The target is ribonuclease VapC20 from Planctomycetota: MKCVFADTSYYIALVNPDDCAHDKAARWLLGQTGRVKTTEYVLLEVGNSLSKVIDKPAFARLIDRIGTDPATEVIPASLDLFDAGCRLHRKRLDKDWSLTDCISFVVMRREGLKEALTADKHFEQAGFTKLL

The starting nanobody, numbered sequentially along its chain: QVQLVESGGGLVQAGGSLRLSCAASGFTISGASTHWYRQAPGKEREWVAAISGRKGRTHYADSVKGRFTISRDNAKNTVYLQMNSLKPEDTAVYYCNVLDFFSPDGNPNYWGQGTQVTVSA

Backbone model:
Amino acid sequence: MKCVFADTSYYIALVNPDDCAHDKAARWLLGQTGRVKTTEYVLLEVGNSLSKVIDKPAFARLIDRIGTDPATEVIPASLDLFDAGCRLHRKRLDKDWSLTDCISFVVMRREGLKEALTADKHFEQAGFTKLL
Amino acid sequence: QVQLVESGGGLVQAGGSLRLSCAASGFTISGASTHWYRQAPGKEREWVAAISGRKGRTHYADSVKGRFTISRDNAKNTVYLQMNSLKPEDTAVYYCNVLDFFSPDGNPNYWGQGTQVTVSA
Repeated sequence: MKCVFADTSYYIALVNPDDCAHDKAARWLLGQTGRVKTTEYVLLEVGNSLSKVIDKPAFARLIDRIGTDPATEVIPASLDLFDAGCRLHRKRLDKDWSLTDCISFVVMRREGLKEALTADKHFEQAGFTKLL
Repeated sequence: QVQLVESGGGLVQAGGSLRLSCAASGFTISGASTHWYRQAPGKEREWVAAISGRKGRTHYADSVKGRFTISRDNAKNTVYLQMNSLKPEDTAVYYCNVLDFFSPDGNPNYWGQGTQVTVSA
């Protein structure tokens, strides 16, 4: 069974029908047959982007669905992941990779994941396949 | 309460036309994402078309492009699927789906009950 990584841009696209990646994200969600991995760092980024009063219920609903979905695993934040992400971030001073991206790349490499639900070109730069 | 009701299915001869309706209540369809799916007996559910966002962007599966048109009437809170040049391969139950994380009842993902389309040779 196929497992993919879900990035911040996937969740933002799902909740916003005006997002240019919305239709691909929605189709992936509705046609999902495999497993998804993400991180608490990704979900922190999503929650921060949905901070306006009008947007907060959307984040609450998203997090509730993720928490009850047996096909989605949320890797918890840890000192190990934070430190590993910081090391990658410092190692690649030539790239515009955010710390969250670096943590995501560490997770993907450790878990053997090749594909990501993301619209972010940085995932391709890191050697992964974009599904959005 | 959010509710989706499909209608407009039926029996039609190949080459004919049908218009499916998906009427929504309990939320406003104009800013949401509405998809049509279909499922033939013994087959997996197949995506057909979508209309999304305030501008009403449309997308179609290759198998229906040029024959089907999705549209939206905001005043009636209804999405339509105009199906022209129907083929026996289009025979399926057609489902309306809405994805709206801003809906009031806390469930962002809604399905209608489906409407049967049967295309005879």

All structures and binding outcomes here were predicted by computer, not measured.

## Trial 1: Position 31

G31K left predicted affinity about the same, so the starting nanobody remained the working design. Like glycine, lysine at this CDR1 position only grazed the target's Pro17, suggesting that the longer side chain had little to engage.

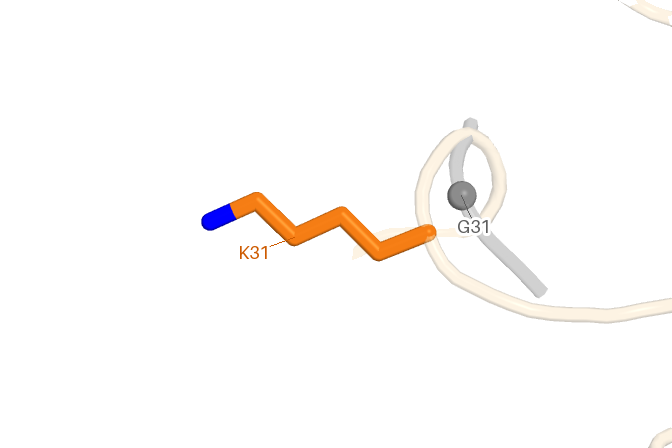
G31K, with the old residue gray and the new orange; target residues, blue in other close-ups, are too distant to appear. Only one of the repeated predictions is pictured each time, with dashes for its possible hydrogen bonds; only those that persist from model to model count as bonds in the text.

## Trial 2: Positions 52, 102 and 103

S52L/F102D/S103T was predicted to bind far worse, and no reliable complex emerged. In CDR2, Ser52 had hydrogen-bonded to the target's Asp23, which a leucine side chain cannot do. In CDR3, Phe102 had rested against target Ala58, and Ser103 had made a backbone hydrogen bond to target Arg61. Any of the mutations could have contributed.

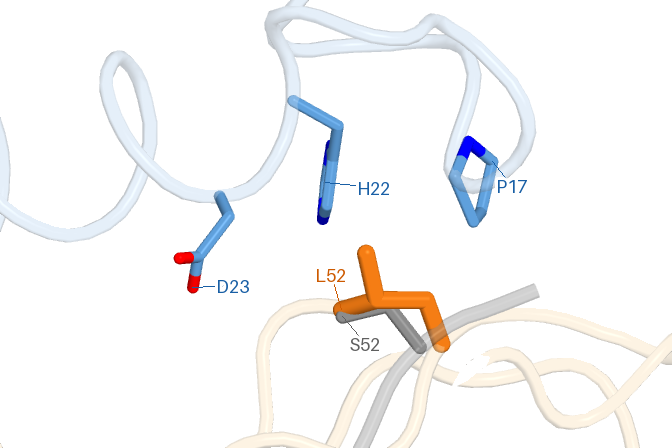
S52L beside target Pro17, His22 and Asp23.

## Trial 3: Positions 33, 50 and 101

The predicted effect of S33R/A50H/F101P was strongly negative, leaving the binder's placement uncertain. Larger side chains replaced Ser33, which had hydrogen-bonded to target His22, and Ala50, near target Asp23. Proline removed the Phe101 ring from among target Leu14, Val15, Ala58, Arg61, Leu62 and Arg65. Crowding and lost packing were both plausible causes.

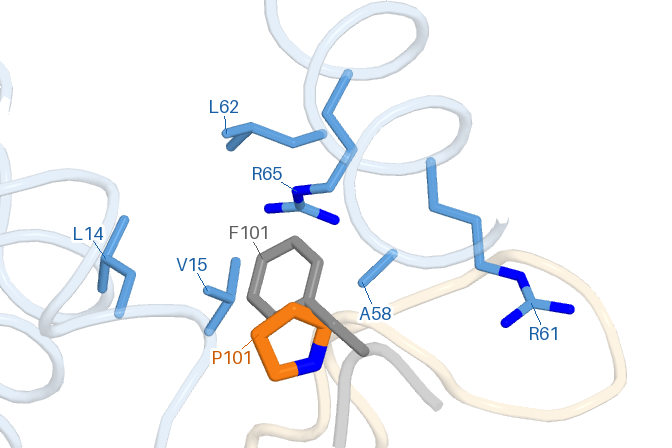
F101P laid onto the earlier pose, with target Leu14, Val15, Arg61 and Leu62.

## Trial 4: Position 101

F101D alone gave far lower predicted affinity, with no dependable pose. The binder's phenylalanine had occupied a largely hydrophobic pocket. Aspartate is shorter and its charge is costly to bury, so it probably could neither fill nor tolerate that site.

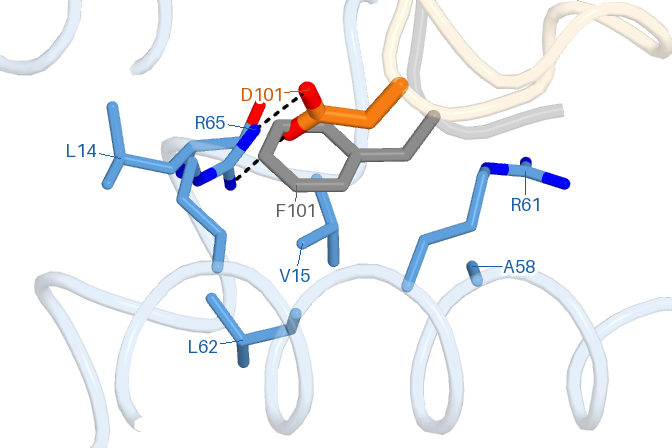
F101D among target Leu14, Val15, Ala58 and Leu62.

## Trial 5: Positions 33 and 52

S33Y/S52D was predicted to destabilize the complex greatly, and the binder could not be placed with confidence. Its serines had hydrogen-bonded to target His22 and Asp23. Tyrosine may have disturbed that close fit, while aspartate probably brought like charges together.

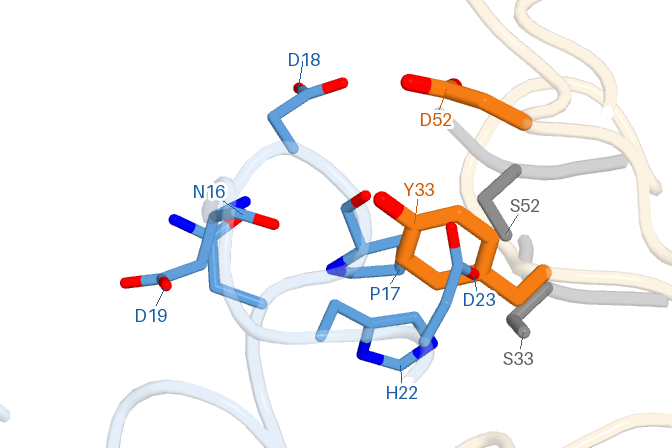
S33Y/S52D laid onto the earlier pose, near target His22 and Asp23.

## Trial 6: Position 102

With F102I, predicted affinity was lower. The binder's Ile102 gave up the ring's packing against target Ala58 and only brushed target Val15 and Pro17, perhaps because it lacked the reach. Binder Arg57 gained a salt bridge to target Asp23 but lost its hydrogen bond to the target's Asp18 backbone.

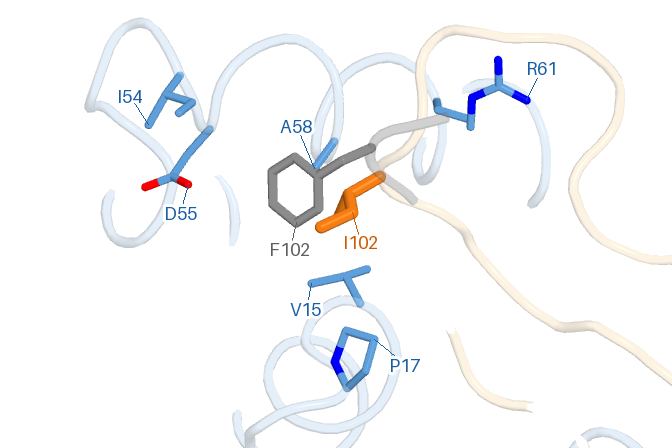
F102I with target Val15, Pro17 and Ala58.

## Trial 7: Positions 57, 99 and 106

R57K/L99F/G106V was inferior by the score. The binder's Arg57 had hydrogen-bonded to the target backbone at Pro17, Asp18 and Asp19; lysine kept only the Asp18 bond. In CDR3, Phe99 extended leucine's packing on target Ala26 and Leu29 to Leu14, His22 and Leu30, while Val106 lost glycine's faint contact with target Arg61. The losses may have masked a gain in packing.

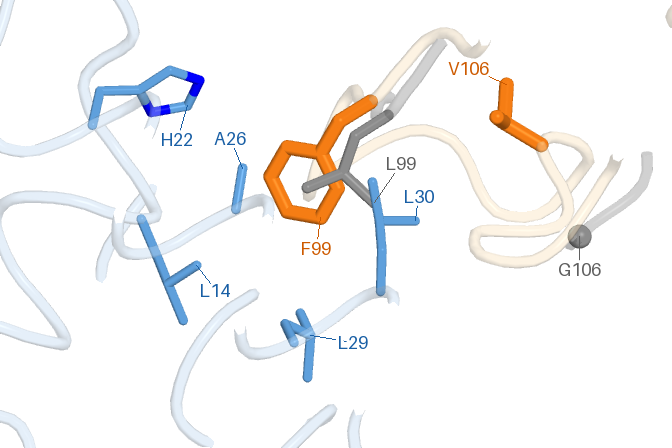
L99F/G106V, with the old binder laid onto the new pose, near target Leu14, His22, Ala26 and Leu29.

## Trial 8: Positions 32, 33 and 107

A32I/S33Y/N107S was predicted to bind much worse and yielded no trustworthy structure. The binder's Ala32 and Asn107 had made little or no target contact, so replacing Ser33, the partner of target His22, was the likeliest cause, though it was not isolated.

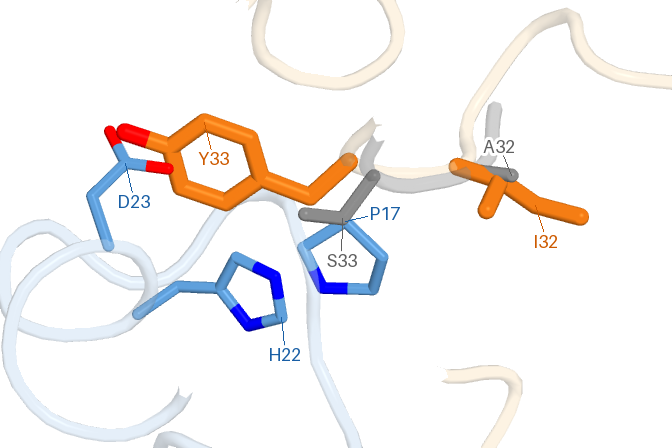
A32I/S33Y laid onto the earlier pose, beside target Pro17, His22 and Asp23.

## Trial 9: Positions 57 and 104

For R57Y/P104W, the predicted effect was sharply negative and the pose unresolved. Tyrosine probably could not reproduce the binder arginine's hydrogen bonds to the target loop around Asp18. Tryptophan also replaced a rigid CDR3 proline near target Arg61, possibly reshaping the binder's loop.

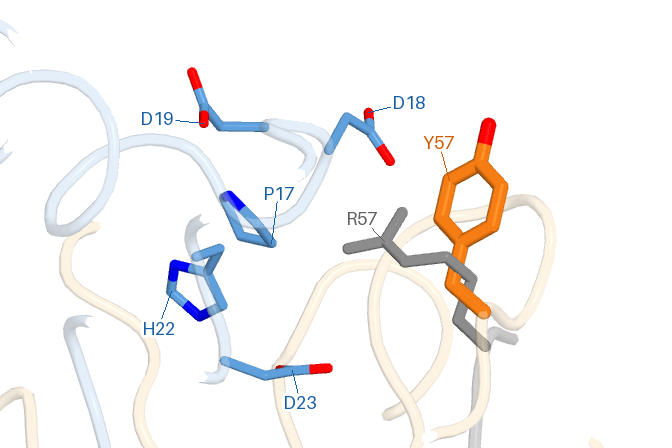
R57Y near target Pro17, Asp18 and Asp19.

## Trial 10: Position 52

S52Y by itself lowered predicted affinity drastically, leaving no credible complex. Tyrosine retains a hydroxyl but carries it much farther from the backbone. Together with the leucine and aspartate variants, this suggested that target Asp23 favored a small, neutral hydrogen-bond donor here.

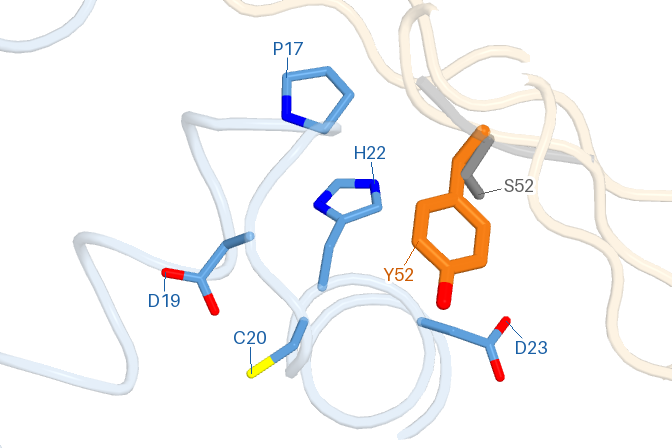
S52Y beside target Cys20, His22 and Asp23.

## Trial 11: Positions 102 and 106

F102M/G106Y was predicted to destabilize the complex. The binder's Met102 still lay against target Ala58, and its Tyr106 only skimmed target Leu30. Despite gains elsewhere, binder Phe101 lost contact with target Ala58 and binder Ser103 lost its backbone bond to target Arg61, suggesting a less favorably seated CDR3.

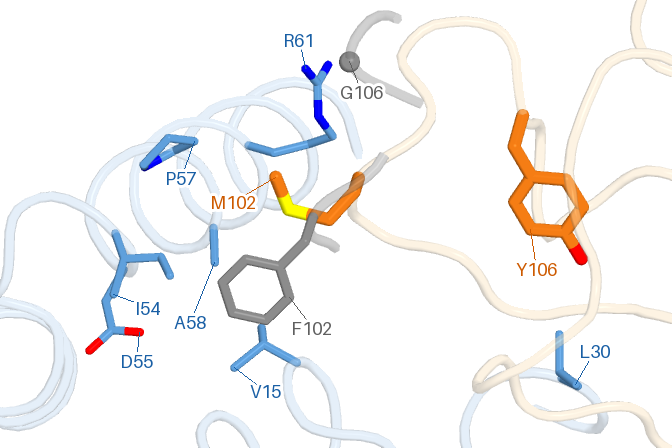
F102M/G106Y with target Leu30, Ala58 and Arg61.

## Trial 12: Position 108

P108I raised predicted affinity and became the working design. Proline at this CDR3 position had scarcely reached target Arg65, whereas isoleucine packed against target Arg61 and Arg65. Arginine has a hydrocarbon stem beneath its charged tip, which probably suited this nonpolar neighbor. The binder's Phe102 also gained packing on target Val15.

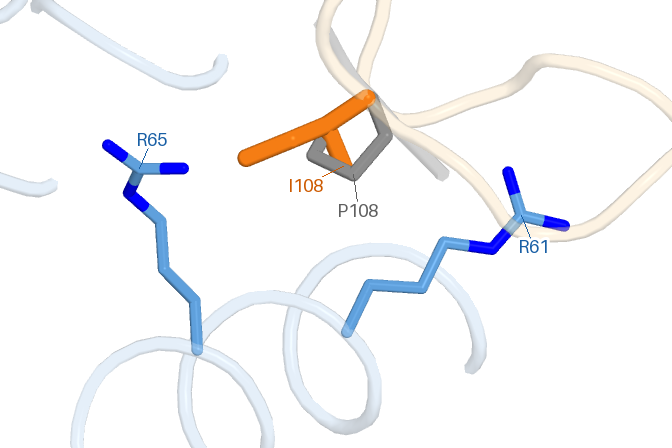
P108I beside target Arg61 and Arg65.

## Trial 13: Positions 31 and 102

G31N/F102L was far inferior by the score to the new working design. The binder's Asn31 stayed peripheral, while its Leu102 kept target Ala58, lost Val15 and engaged Arg61. Binder Phe101 and Ile108 lost their packing on target Ala58 and Arg61, respectively. These exchanges did not clearly explain so large a drop.

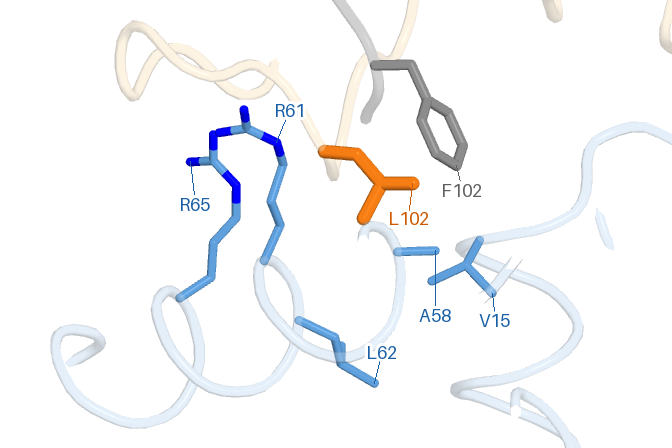
F102L, with the old binder laid onto the new pose, near target Val15, Ala58 and Arg61.

## Trial 14: Positions 100 and 102

The predicted effect of D100S/F102Y was positive, and both mutations joined P108I in the working design. The binder's Tyr102 preserved the ring's packing on target Val15 and Ala58 and added a hydrogen bond to target Asp55. That bond was a plausible explanation, but D100S could also have helped, although neither residue at that position steadily touched the target.

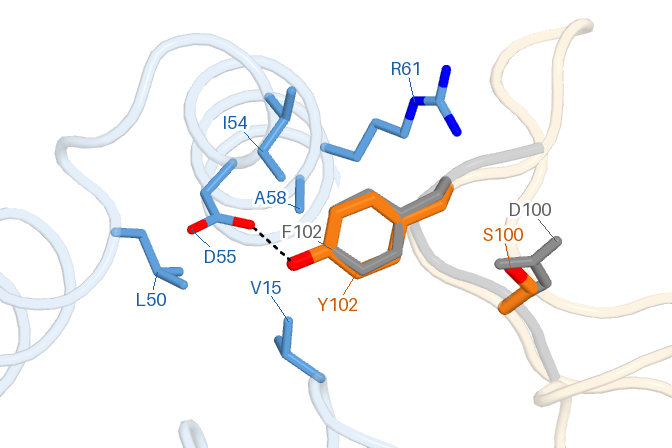
D100S/F102Y with target Val15, Asp55 and Ala58.

## Trial 15: Positions 53 and 102

G53E/Y102W was predicted to bind far worse, with no reliable pose. Tryptophan is bulkier than tyrosine and lacks the hydroxyl suited to target Asp55. Glutamate in CDR2 may also have been repelled by nearby target Asp18.

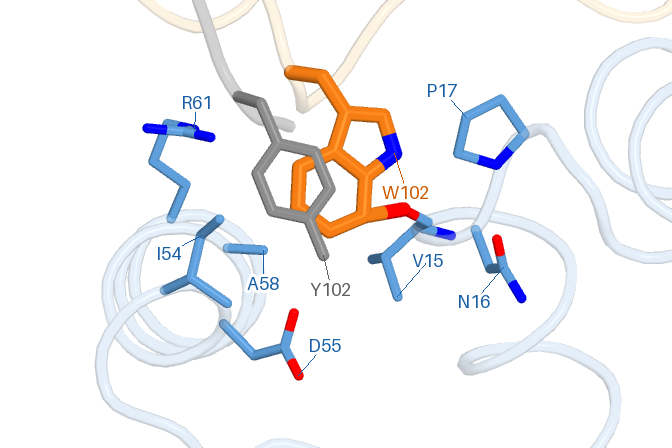
Y102W near target Val15, Asp55 and Ala58.

## Trial 16: Positions 33 and 102

Predicted affinity was much lower for S33Y/Y102L. The binder's Tyr33 did find room against target His22, Asp23 and Ala26, even hydrogen-bonding to Asp23. However, binder Leu102 lacked tyrosine's contacts with target Val15 and Asp55, and binder Arg57 released the target's Pro17 backbone. The new contacts apparently did not compensate.

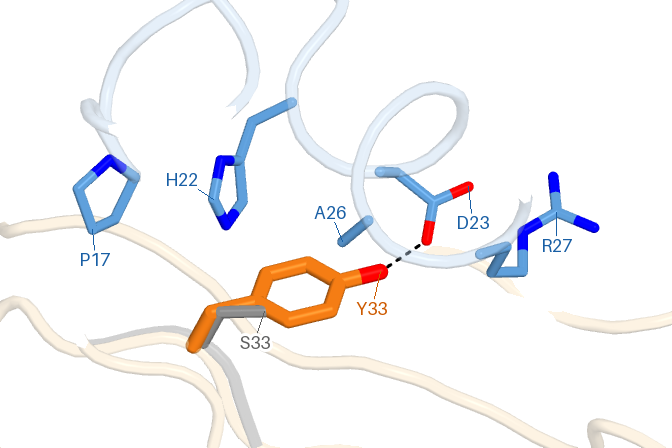
S33Y among target His22, Asp23 and Ala26.

## Trial 17: Positions 31, 57 and 99

G31N/R57K/L99F was predicted to stabilize the complex, and all three mutations entered the working design. The binder's Phe99 added target Leu14 and His22 to leucine's contacts, while binder His35 and Ala50 settled against target Asp23. Its Asn31 remained marginal, and its Lys57 lost arginine's hydrogen bonds, merely grazing target Cys20.

Broader packing plausibly outweighed that loss, although no mutation was isolated. R57K/L99F had also appeared in trial 7, so the reversal may have reflected the absence of G106V, the addition of G31N or the remodelled CDR3.

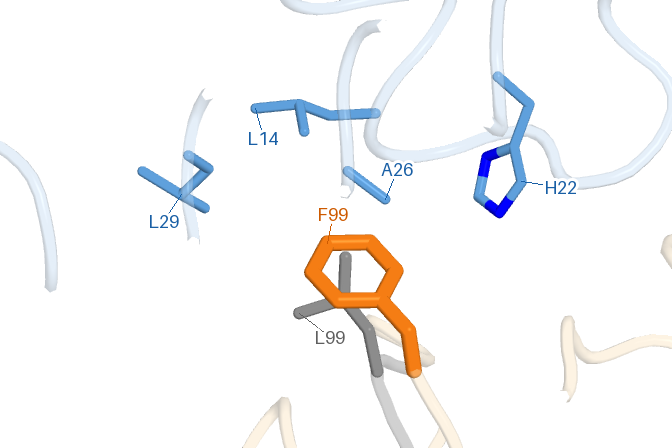
L99F with target Leu14, His22, Ala26 and Leu29.

## Trial 18: Positions 33, 102 and 105

S33Y/Y102L/D105S had a strongly negative predicted effect and gave no dependable structure. The binder's Asp105 had made no stable target contact, so the likelier cause was replacing the partners of target His22 and Asp55, as in trial 16.

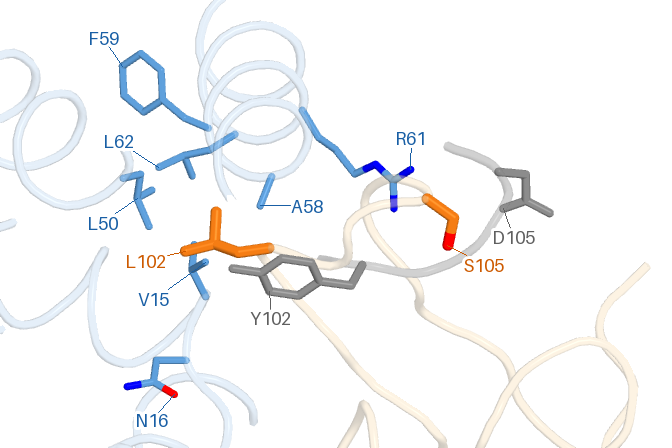
Y102L/D105S laid onto the earlier pose, near target Val15, Ala58 and Arg61.

## The resulting design

The best design came from trial 17, carried G31N/R57K/L99F/D100S/F102Y/P108I and was predicted to bind far better than the start, with a confidently modelled interface.

Its sequence: QVQLVESGGGLVQAGGSLRLSCAASGFTISNASTHWYRQAPGKEREWVAAISGRKGKTHYADSVKGRFTISRDNAKNTVYLQMNSLKPEDTAVYYCNVFSFYSPDGNINYWGQGTQVTVSA

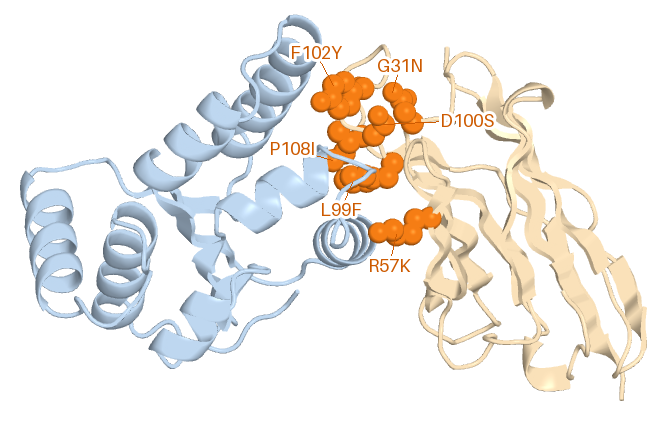
The final complex, with the target pale blue, the binder pale orange and the side chains that differ from the start as orange spheres.

The predictions favored a CDR3 rich in aromatic side chains facing the target's helices: Phe99 against Leu14, His22, Ala26 and Leu29; Phe101 among Leu14, Val15, Arg61 and Leu62; and Tyr102 against Val15 and Ala58, hydrogen-bonded to Asp55. Nearby, binder Ser103 bonded to target Arg61, and the binder's nonpolar Ile108 met target Arg65. Framework Tyr37, Trp47 and Trp111 covered target Arg27 and Leu30, though they were never varied.

Opposite target His22 and Asp23, the predictions favored keeping the binder's small, polar Ser33 and Ser52. They disfavored bulk at those positions, aspartate in place of Phe101, and aliphatic residues or tryptophan at binder position 102, although several of these mutations were tested only in combination.